The target is an Rsd/AlgQ family anti-sigma factor from Pseudomonadota, possibly one domain of the full protein: MVMIQRLVGARTEMLSLYTMLAKQKPFGDISDVQMLLQEFCQSLVDYTANAHFQLYRYFAENNERRKEIYDVATNIYPDILDSTNTILDFNDKYDCSDQCSRFNNLESDLSRLGEILADRIELEDRLITAFGYNLDN
The starting binder is a nanobody, numbered straight along its chain: QVQLQESGGGLVQAGGSLRLSCAASGSIASARFLTWYRQAPGKQREWVATMASDGEILYASSVEGRFTLSRDNAKNTVYLQMNSLKPEDTAVYYCNLWIGSRMYWGQGTQVTVSS

Predicted starting complex, target first:
């Protein structure tokens, strides 16, 4: 339970920052959003790392009580890994300390990221539901 | 940019041991995850073991009790001690480090376990 709470907490913080950043569209002067963008990028990496570690934990478990969770984790892992790579590519492009060279694509990249995050969160929710179903009964 | 080089693979008889090393060209002290994967011919890449930044270590059930993951921050090196090797452990072993906001991969080292 604590590990799921950490995932949901990190996700909530990341999504709050995503929403705050998305509300700054259109991006006229990047200096107005640069601090928020850096904060979002940090939250994005923290969330992504936490989610990945939760999957490893469920792969490591091999007991009858956790079999349903293990099966869900196994089924979603390839798509989670693909989305992780895309998320980290976004982060690499926009987590810059002083010279972010080009923000011309930020609006479209952020919209694309939002779609990827929505799909990923749906997969993560399948895992959370399996864990909650097994514990709340 | 961090470069990773795996070493220590080779041919070993079943029941034997090998120690794999993954040398990084930069600091691993702040790594979020230190992970080994393996891939046998014709199979998907398989997770083997991960050490998180808080020191928690997780092993795939197929290797738990036989493999030990460790690190040496002074040498910027990750180790995988593999004991009681079985023919099904035959694979190319890949080191993966998650440092900051990037994943780094090594080129892999071949482990072959003969019966």
């Amino acid at each position: 339970m604590v590990m799921i709470q950490r995932l949901v907490g990190a996700r909530t913080e990341m999504l709050s920052l995503y929403t705050m950043l998305a509300k700054q569209k259109p991006f006229g002067d990047i200096s107005d959003v640069q601090m928020l963008l850096q904060e979002f990028c940090q939250s994005l990496v923290d969330y992504t790392a936490n989610a990945h570690f939760q999957l490893y934990r469920y792969f490591a478990e091999n007991n009858e009580r956790r079999k349903e969770i293990y099966d869900v984790a196994t089924n979603i892992y390839p798509d989670i890994l693909d989305s992780t790579n895309t998320i980290l590519d976004f982060n690499d492009k926009y987590d810059c300390s002083d010279q972010c060279s080009r923000f011309n694509n930020l609006e479209s990249d952020l919209s694309r990221l939002g779609e990827i995050l929505a799909d990923r969160i749906e997969l993560e929710d399948r895992l959370i539901t399996a864990f909650g179903y097994n514990l709340d009964n | 940019q961090v470069q990773l080089q795996e070493s220590g693979g080779g041919l070993v008889q079943a029941g034997g041991s090998l120690r794999l090393s993954c040398a990084a060209s930069g600091s691993i002290a702040s790594a979020r995850f230190l992970t080994w994967y393996r891939q046998a011919p014709g199979k998907q890449r398989e997770w083997v073991a991960t050490m998180a930044s808080d020191g928690e270590i997780l092993y795939a059930s197929s290797v738990e009790g036989r493999f030990t993951l460790s690190r040496d921050n002074a040498k910027n090196t990750v180790y995988l001690q593999m004991n009681s090797l079985k023919p099904e452990d035959t694979a190319v072993y890949y080191c993966n480090l998650w440092i900051g906001s990037r994943m780094y991969w090594g080129q892999g080292t071949q482990v072959t376990v003969s019966s």
Every structure and binding effect described here is a computed estimate, not a measurement, and would need experiments to confirm it.

The first design carries the mutation S101→M in CDR3, and its predicted affinity decreases relative to the starting nanobody. S101 is a small polar residue resting against the target's V45. Methionine is much longer and greasier, and the model cannot settle on a reliable position for it. The likely problem is fitting that extra length into this version of the loop. S101 stays.

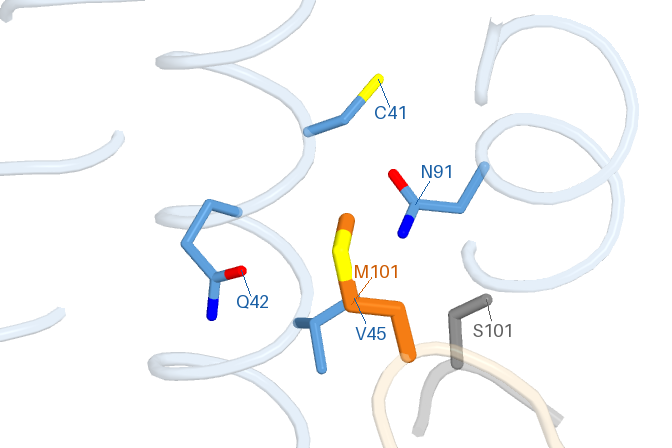
S101→M in the binder, with the old side chain in gray, the new one in orange and target residues C41, Q42, V45 and N91 in blue. Here and below, any dashes link polar atoms that lie close in one sampled model; the text counts only contacts that most of the models share.

The next design changes CDR1 with R32→Y and is expected to reduce affinity. In the starting nanobody, R32 lies against the target's V45 and forms a salt bridge with D46. Tyrosine is neutral, so it cannot replace that charge pairing, which may explain part of the loss. The variant's own contacts are not predicted clearly enough to say more. R32 is kept.

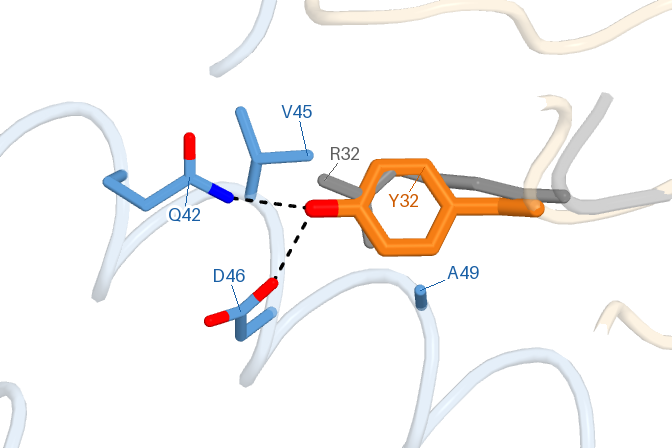
R32→Y in the binder, near target residues Q42, V45, D46 and A49.

Three mutations come together in S53→Q/S101→R/M103→L, and predicted binding is weaker. Before the change, S53 has no steady contact with the target, S101 touches V45, and M103 packs against L88. Arginine at 101 would put a bulky positive charge beside the nonpolar V45, a plausible source of trouble. Still, the three changes were not separated, so none can be blamed alone. The starting sequence remains the current lead.

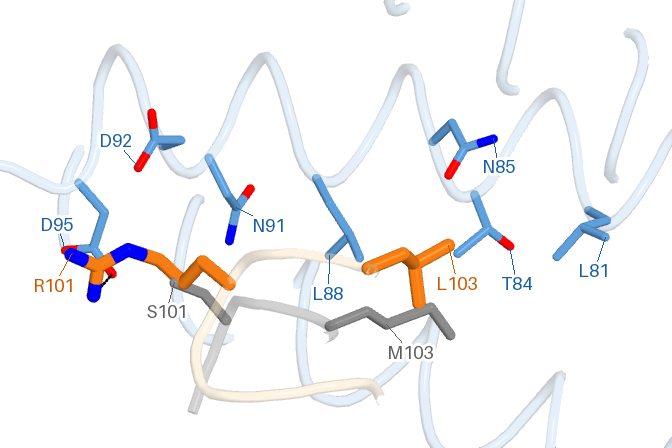
S101→R and M103→L in the binder, near target residues L81, T84, N85, L88, N91, D92 and D95.

Position 32 changes again with R32→I, and this time there is a predicted gain. The salt bridge to the target's D46 disappears, and I32 makes only light contact with V45 and A49. Elsewhere, the binder's F33 now reaches Y56, and Y37 packs against Y77 and L81, while A52 and E56 lose their packing on F53. The new contacts may outweigh the lost charge pair, though the contact list does not prove it. I32 is carried forward in the current lead.

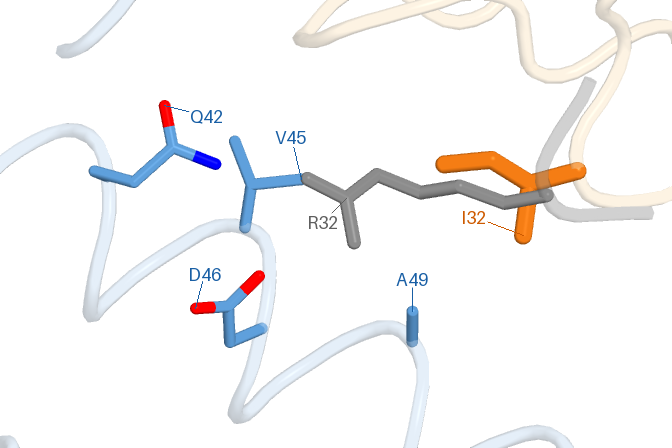
R32→I in the binder, near target residues Q42, V45, D46 and A49.

With L58→N/R102→L/M103→L, predicted affinity decreases sharply. In the current lead, L58 at the end of CDR2 packs on the target's Y56, R57 and A60. In CDR3, R102 pairs with D92, and M103 packs on L81, T84 and L88. Asparagine is more polar than leucine, and leucine at 102 has no charge to offer D92, so either change could hurt. The design does not show which matters more. All three original residues stay.

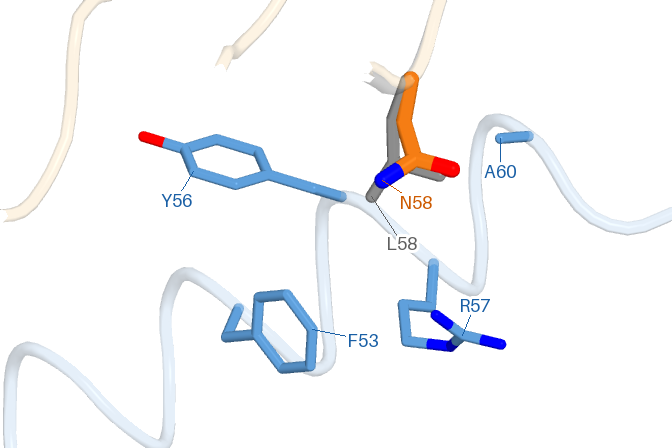
L58→N in the binder, laid onto the earlier design's pose, near target residues F53, Y56, R57 and A60.

The design T35→V/E56→A/Y59→E is expected to reduce affinity by a wide margin. E56 in CDR2 forms a salt bridge with the target's R57, while T35 only grazes Y56 and Y59 only grazes F59 and A60. Alanine removes the negative charge facing R57, which is a reasonable suspect. Because the other two mutations arrived with it, the loss cannot be assigned to E56 alone. The current lead is unchanged.

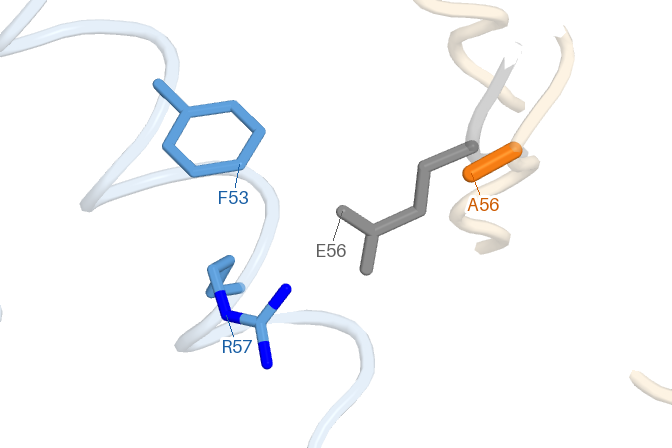
E56→A in the binder, laid onto the earlier design's pose, near target residues F53 and R57.

Next comes I32→Y/W98→F/S101→M, which brings a large predicted gain. Y32 packs on the target's V45. F98 keeps the contacts with T48, A49 and L88 that W98 had, but gives up H52 and T84. M101 now packs on C41, Q42, V45, N91 and D95, and its backbone hydrogen-bonds to N91. Nearby, R102 adds a salt bridge with D89 and packing on L88, and M103 reaches H52.

Tyrosine at 32 and methionine at 101 each looked unfavorable when introduced alone into the starting nanobody, so their value appears to depend on the surrounding sequence. One possibility is that the smaller F98 leaves room for the longer M101, but the three effects were not isolated. All three mutations are carried forward.

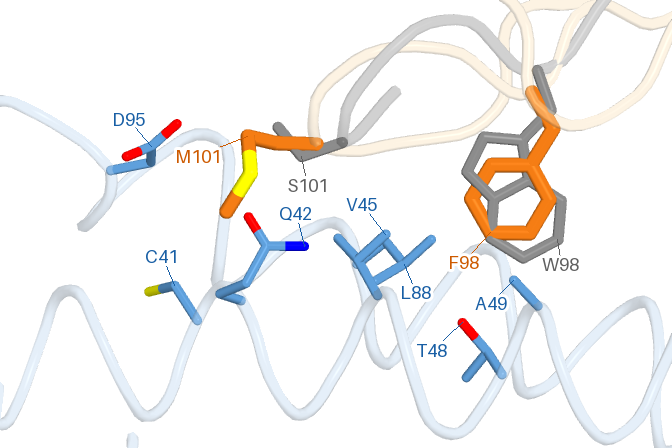
W98→F and S101→M in the binder, near target residues C41, Q42, V45, T48, A49, L88 and D95.

For Y59→H, predicted binding is essentially unchanged. Y59 sits at the edge of the interface and only brushes the target's A60, and H59 does the same. With so little contact at stake, swapping one ring for a smaller, more polar one would be expected to matter little. The current lead keeps Y59.

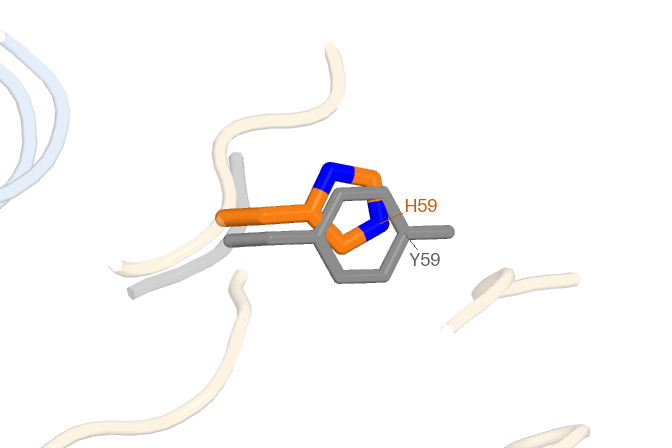
Y59→H in the binder, at a position with no target residue close enough to be drawn.

The mutation F33→Y produces a large predicted loss. F33 in CDR1 packs on the target's A49, F53 and Y56, a mostly nonpolar surface. Tyrosine keeps the aromatic ring but adds a polar hydroxyl group, which may be poorly accommodated there. No dependable arrangement is predicted for the new side chain, so that reason remains tentative. F33 is retained.

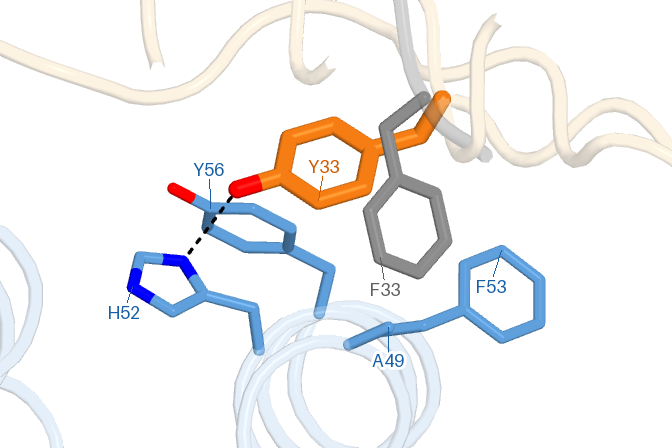
F33→Y in the binder, near target residues A49, H52, F53 and Y56.

At position 58, L58→K is expected to reduce affinity strongly. The leucine packs on the target's Y56, R57 and A60. Lysine replaces a nonpolar side chain with a positively charged one, next to a target arginine that is also positive. Charge repulsion and lost nonpolar packing are both plausible causes. L58 stays in the current lead.

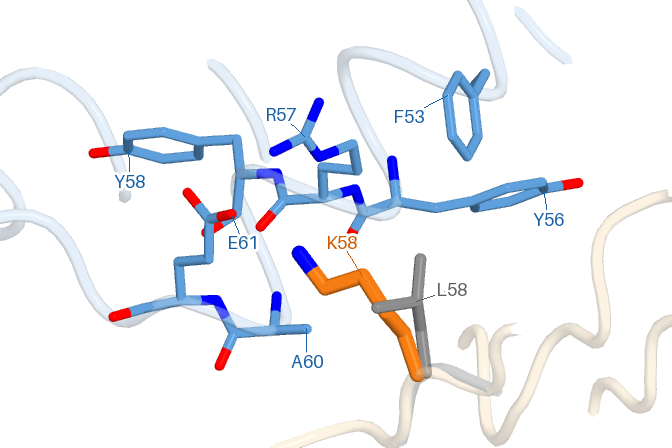
L58→K in the binder, laid onto the earlier design's pose, near target residues F53, Y56, R57, Y58, A60 and E61.

In CDR3, G100→V makes predicted binding much weaker. G100 barely meets the target's V45, so lost contact is unlikely to be the whole story. Glycine has no side chain and lets a backbone bend freely; valine adds bulk and restricts it. The loop may therefore struggle to keep the shape that its neighbors need. G100 remains.

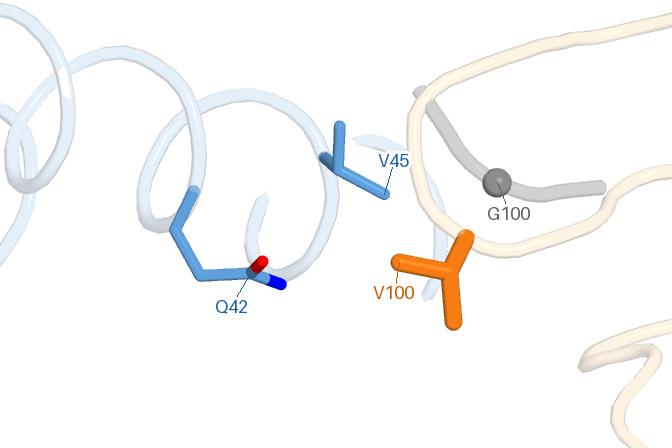
G100→V in the binder, near target residues Q42 and V45.

Then T35→V/A52→V/L58→V is tested, and predicted affinity decreases greatly. T35 and A52 make only slight contact, with the target's Y56 and F53 respectively, whereas L58 packs on Y56, R57 and A60. Valine at 58 is still nonpolar but shorter than leucine, so it may fill that site less well. The added bulk at 52 could also interfere, and the combined design cannot separate these effects. None of the three is adopted.

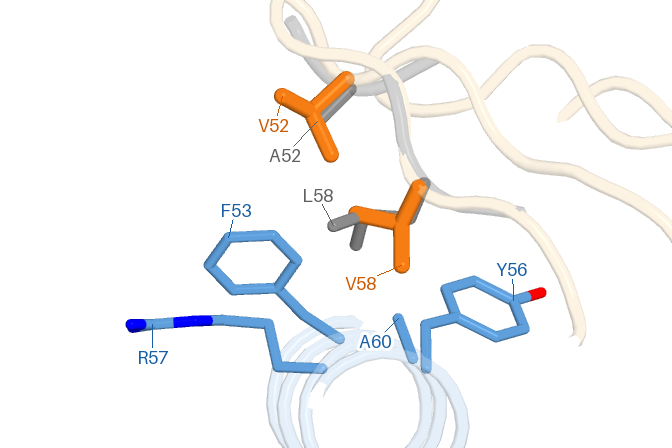
A52→V and L58→V in the binder, laid onto the earlier design's pose, near target residues F53, Y56, R57 and A60.

L58→F tests a larger nonpolar side chain at the same place, and the result is a large predicted loss. Leucine's contacts with the target's Y56, R57 and A60 are not reliably replaced. Since phenylalanine is also nonpolar, greasiness alone does not seem to be enough; its bulky, flat ring may not fit where leucine does. The current lead keeps L58.

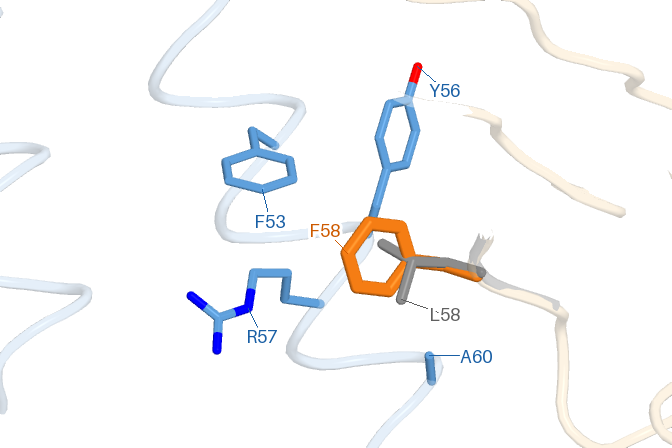
L58→F in the binder, laid onto the earlier design's pose, near target residues F53, Y56, R57 and A60.

The design F33→Y/F98→L/M101→S is expected to reduce affinity greatly. It alters F33, which packs on the target's A49, F53 and Y56; F98, which packs on T48, A49 and L88; and M101, which covers C41, Q42, V45, N91 and D95. F33→Y already gave a large predicted loss by itself, so it could account for much of this one. Losing the ring at 98 and the long side chain at 101 may add to it, but their shares are unknown. The current lead stands.

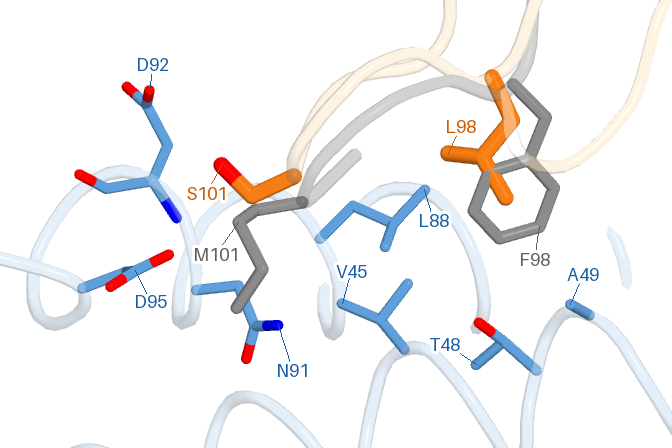
F98→L and M101→S in the binder, near target residues V45, T48, A49, L88, N91, D92 and D95.

With E56→H, predicted binding is far weaker. E56 now touches the target's F53 and R57 only lightly, yet it still places a negative charge near the positive R57. Histidine does not supply that negative charge, which offers a simple explanation for the loss. E56 is kept.

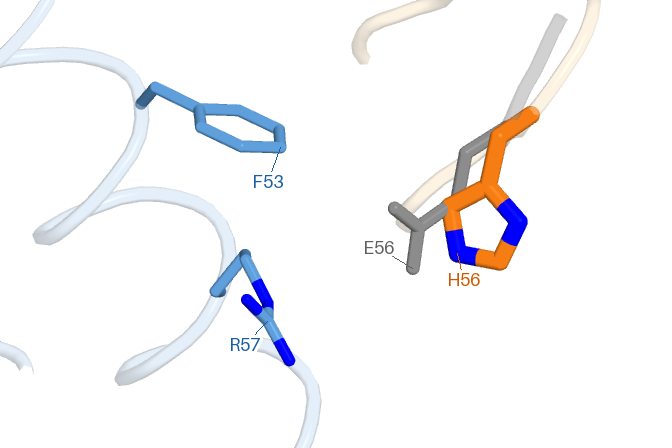
E56→H in the binder, laid onto the earlier design's pose, near target residues F53 and R57.

The combination T35→L/G100→I/M101→L leads to a large predicted loss. T35 and G100 have only faint contact, with the target's Y56 and V45, while M101 makes broad contact with C41, Q42, V45, N91 and D95. Isoleucine at 100 adds bulk where valine alone was already unfavorable, so it is a likely contributor. Whether leucine at 101 would be acceptable by itself remains open. All three current residues stay.

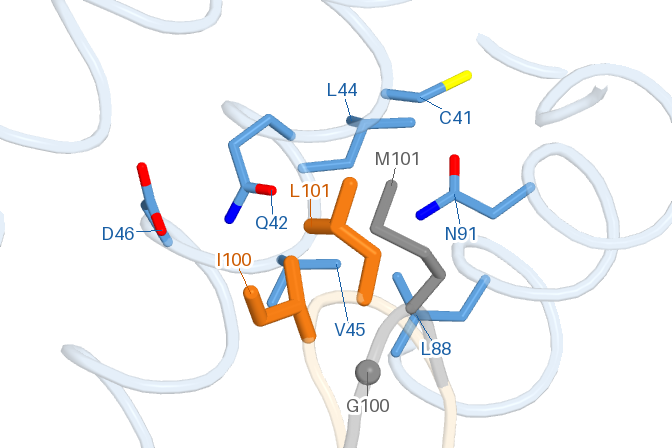
G100→I and M101→L in the binder, laid onto the earlier design's pose, near target residues C41, Q42, L44, V45, D46, L88 and N91.

T50→W, in CDR2, sharply lowers predicted affinity. T50 is a compact residue packed on the target's Y56. Tryptophan could in principle stack with an aromatic neighbor, but it is far larger than threonine, and crowding is the likelier result. T50 is unchanged in the current lead.

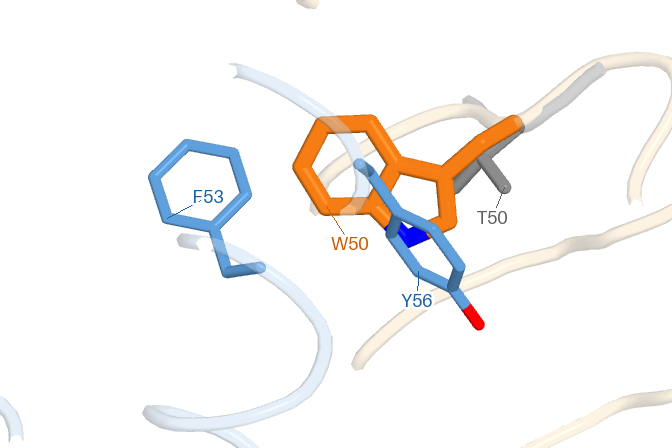
T50→W in the binder, laid onto the earlier design's pose, near target residues F53 and Y56.

Finally, Y59→N leaves predicted affinity about where it was. Like Y59 before it, N59 only skims the target's A60. Together with the similar result for histidine, this suggests that the aromatic ring at 59 contributes little. Y59 is kept.

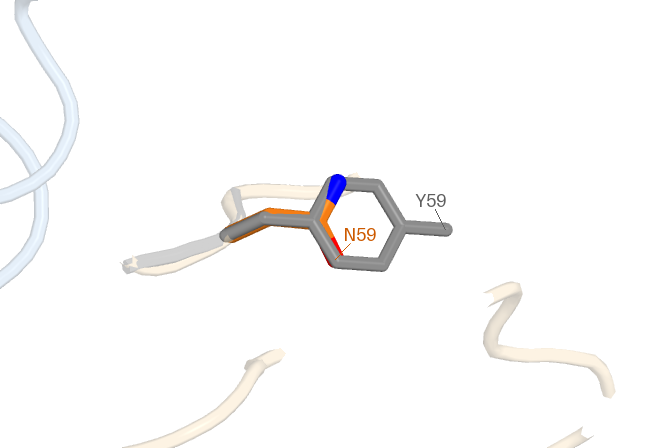
Y59→N in the binder, at a position with no target residue close enough to be drawn.

The best design overall is the starting nanobody with R32→Y/W98→F/S101→M, and its predicted gain over the start is large: QVQLQESGGGLVQAGGSLRLSCAASGSIASAYFLTWYRQAPGKQREWVATMASDGEILYASSVEGRFTLSRDNAKNTVYLQMNSLKPEDTAVYYCNLFIGMRMYWGQGTQVTVSS

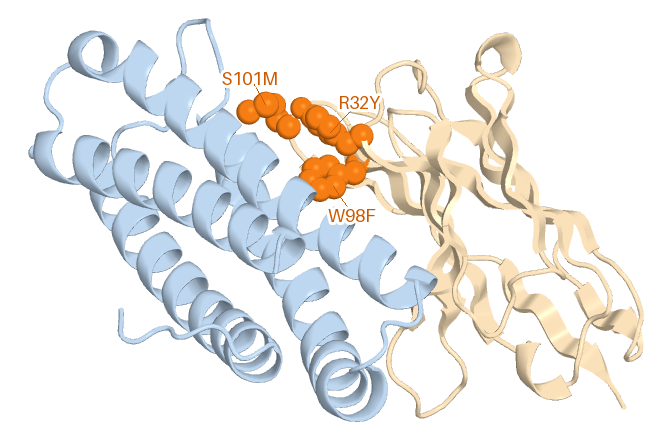
The whole complex, with the target in pale blue, the binder in pale orange and the side chains that differ from the start shown as orange spheres.

For this target, the predictions favor a binder with a closely fitted nonpolar center and well-placed charges around it. F33 should stay phenylalanine, facing A49, F53 and Y56, since even an added hydroxyl is predicted to be costly. L58 should stay leucine: lysine and phenylalanine each fail alone, and asparagine and valine fail within combinations. T50 should stay small beside Y56, and G100 should stay glycine, avoiding branched bulk.

In CDR3, F98 and M101 work well together with Y32, covering V45, A49, L88 and their neighbors. They are best treated as a set, because Y32 and M101 were each unfavorable alone in the starting sequence. The salt bridge from R32 to D46 can be given up.

Keep a negative charge at 56 near R57. Keeping R102 positive to face D89 and D92 is also sensible, though its replacement was tested only alongside other changes. Position 59 tolerates histidine or asparagine, but glutamate there was tried only in a losing combination. Y37, W47 and W105 also contribute predicted contacts; they were never varied, so their importance is still untested.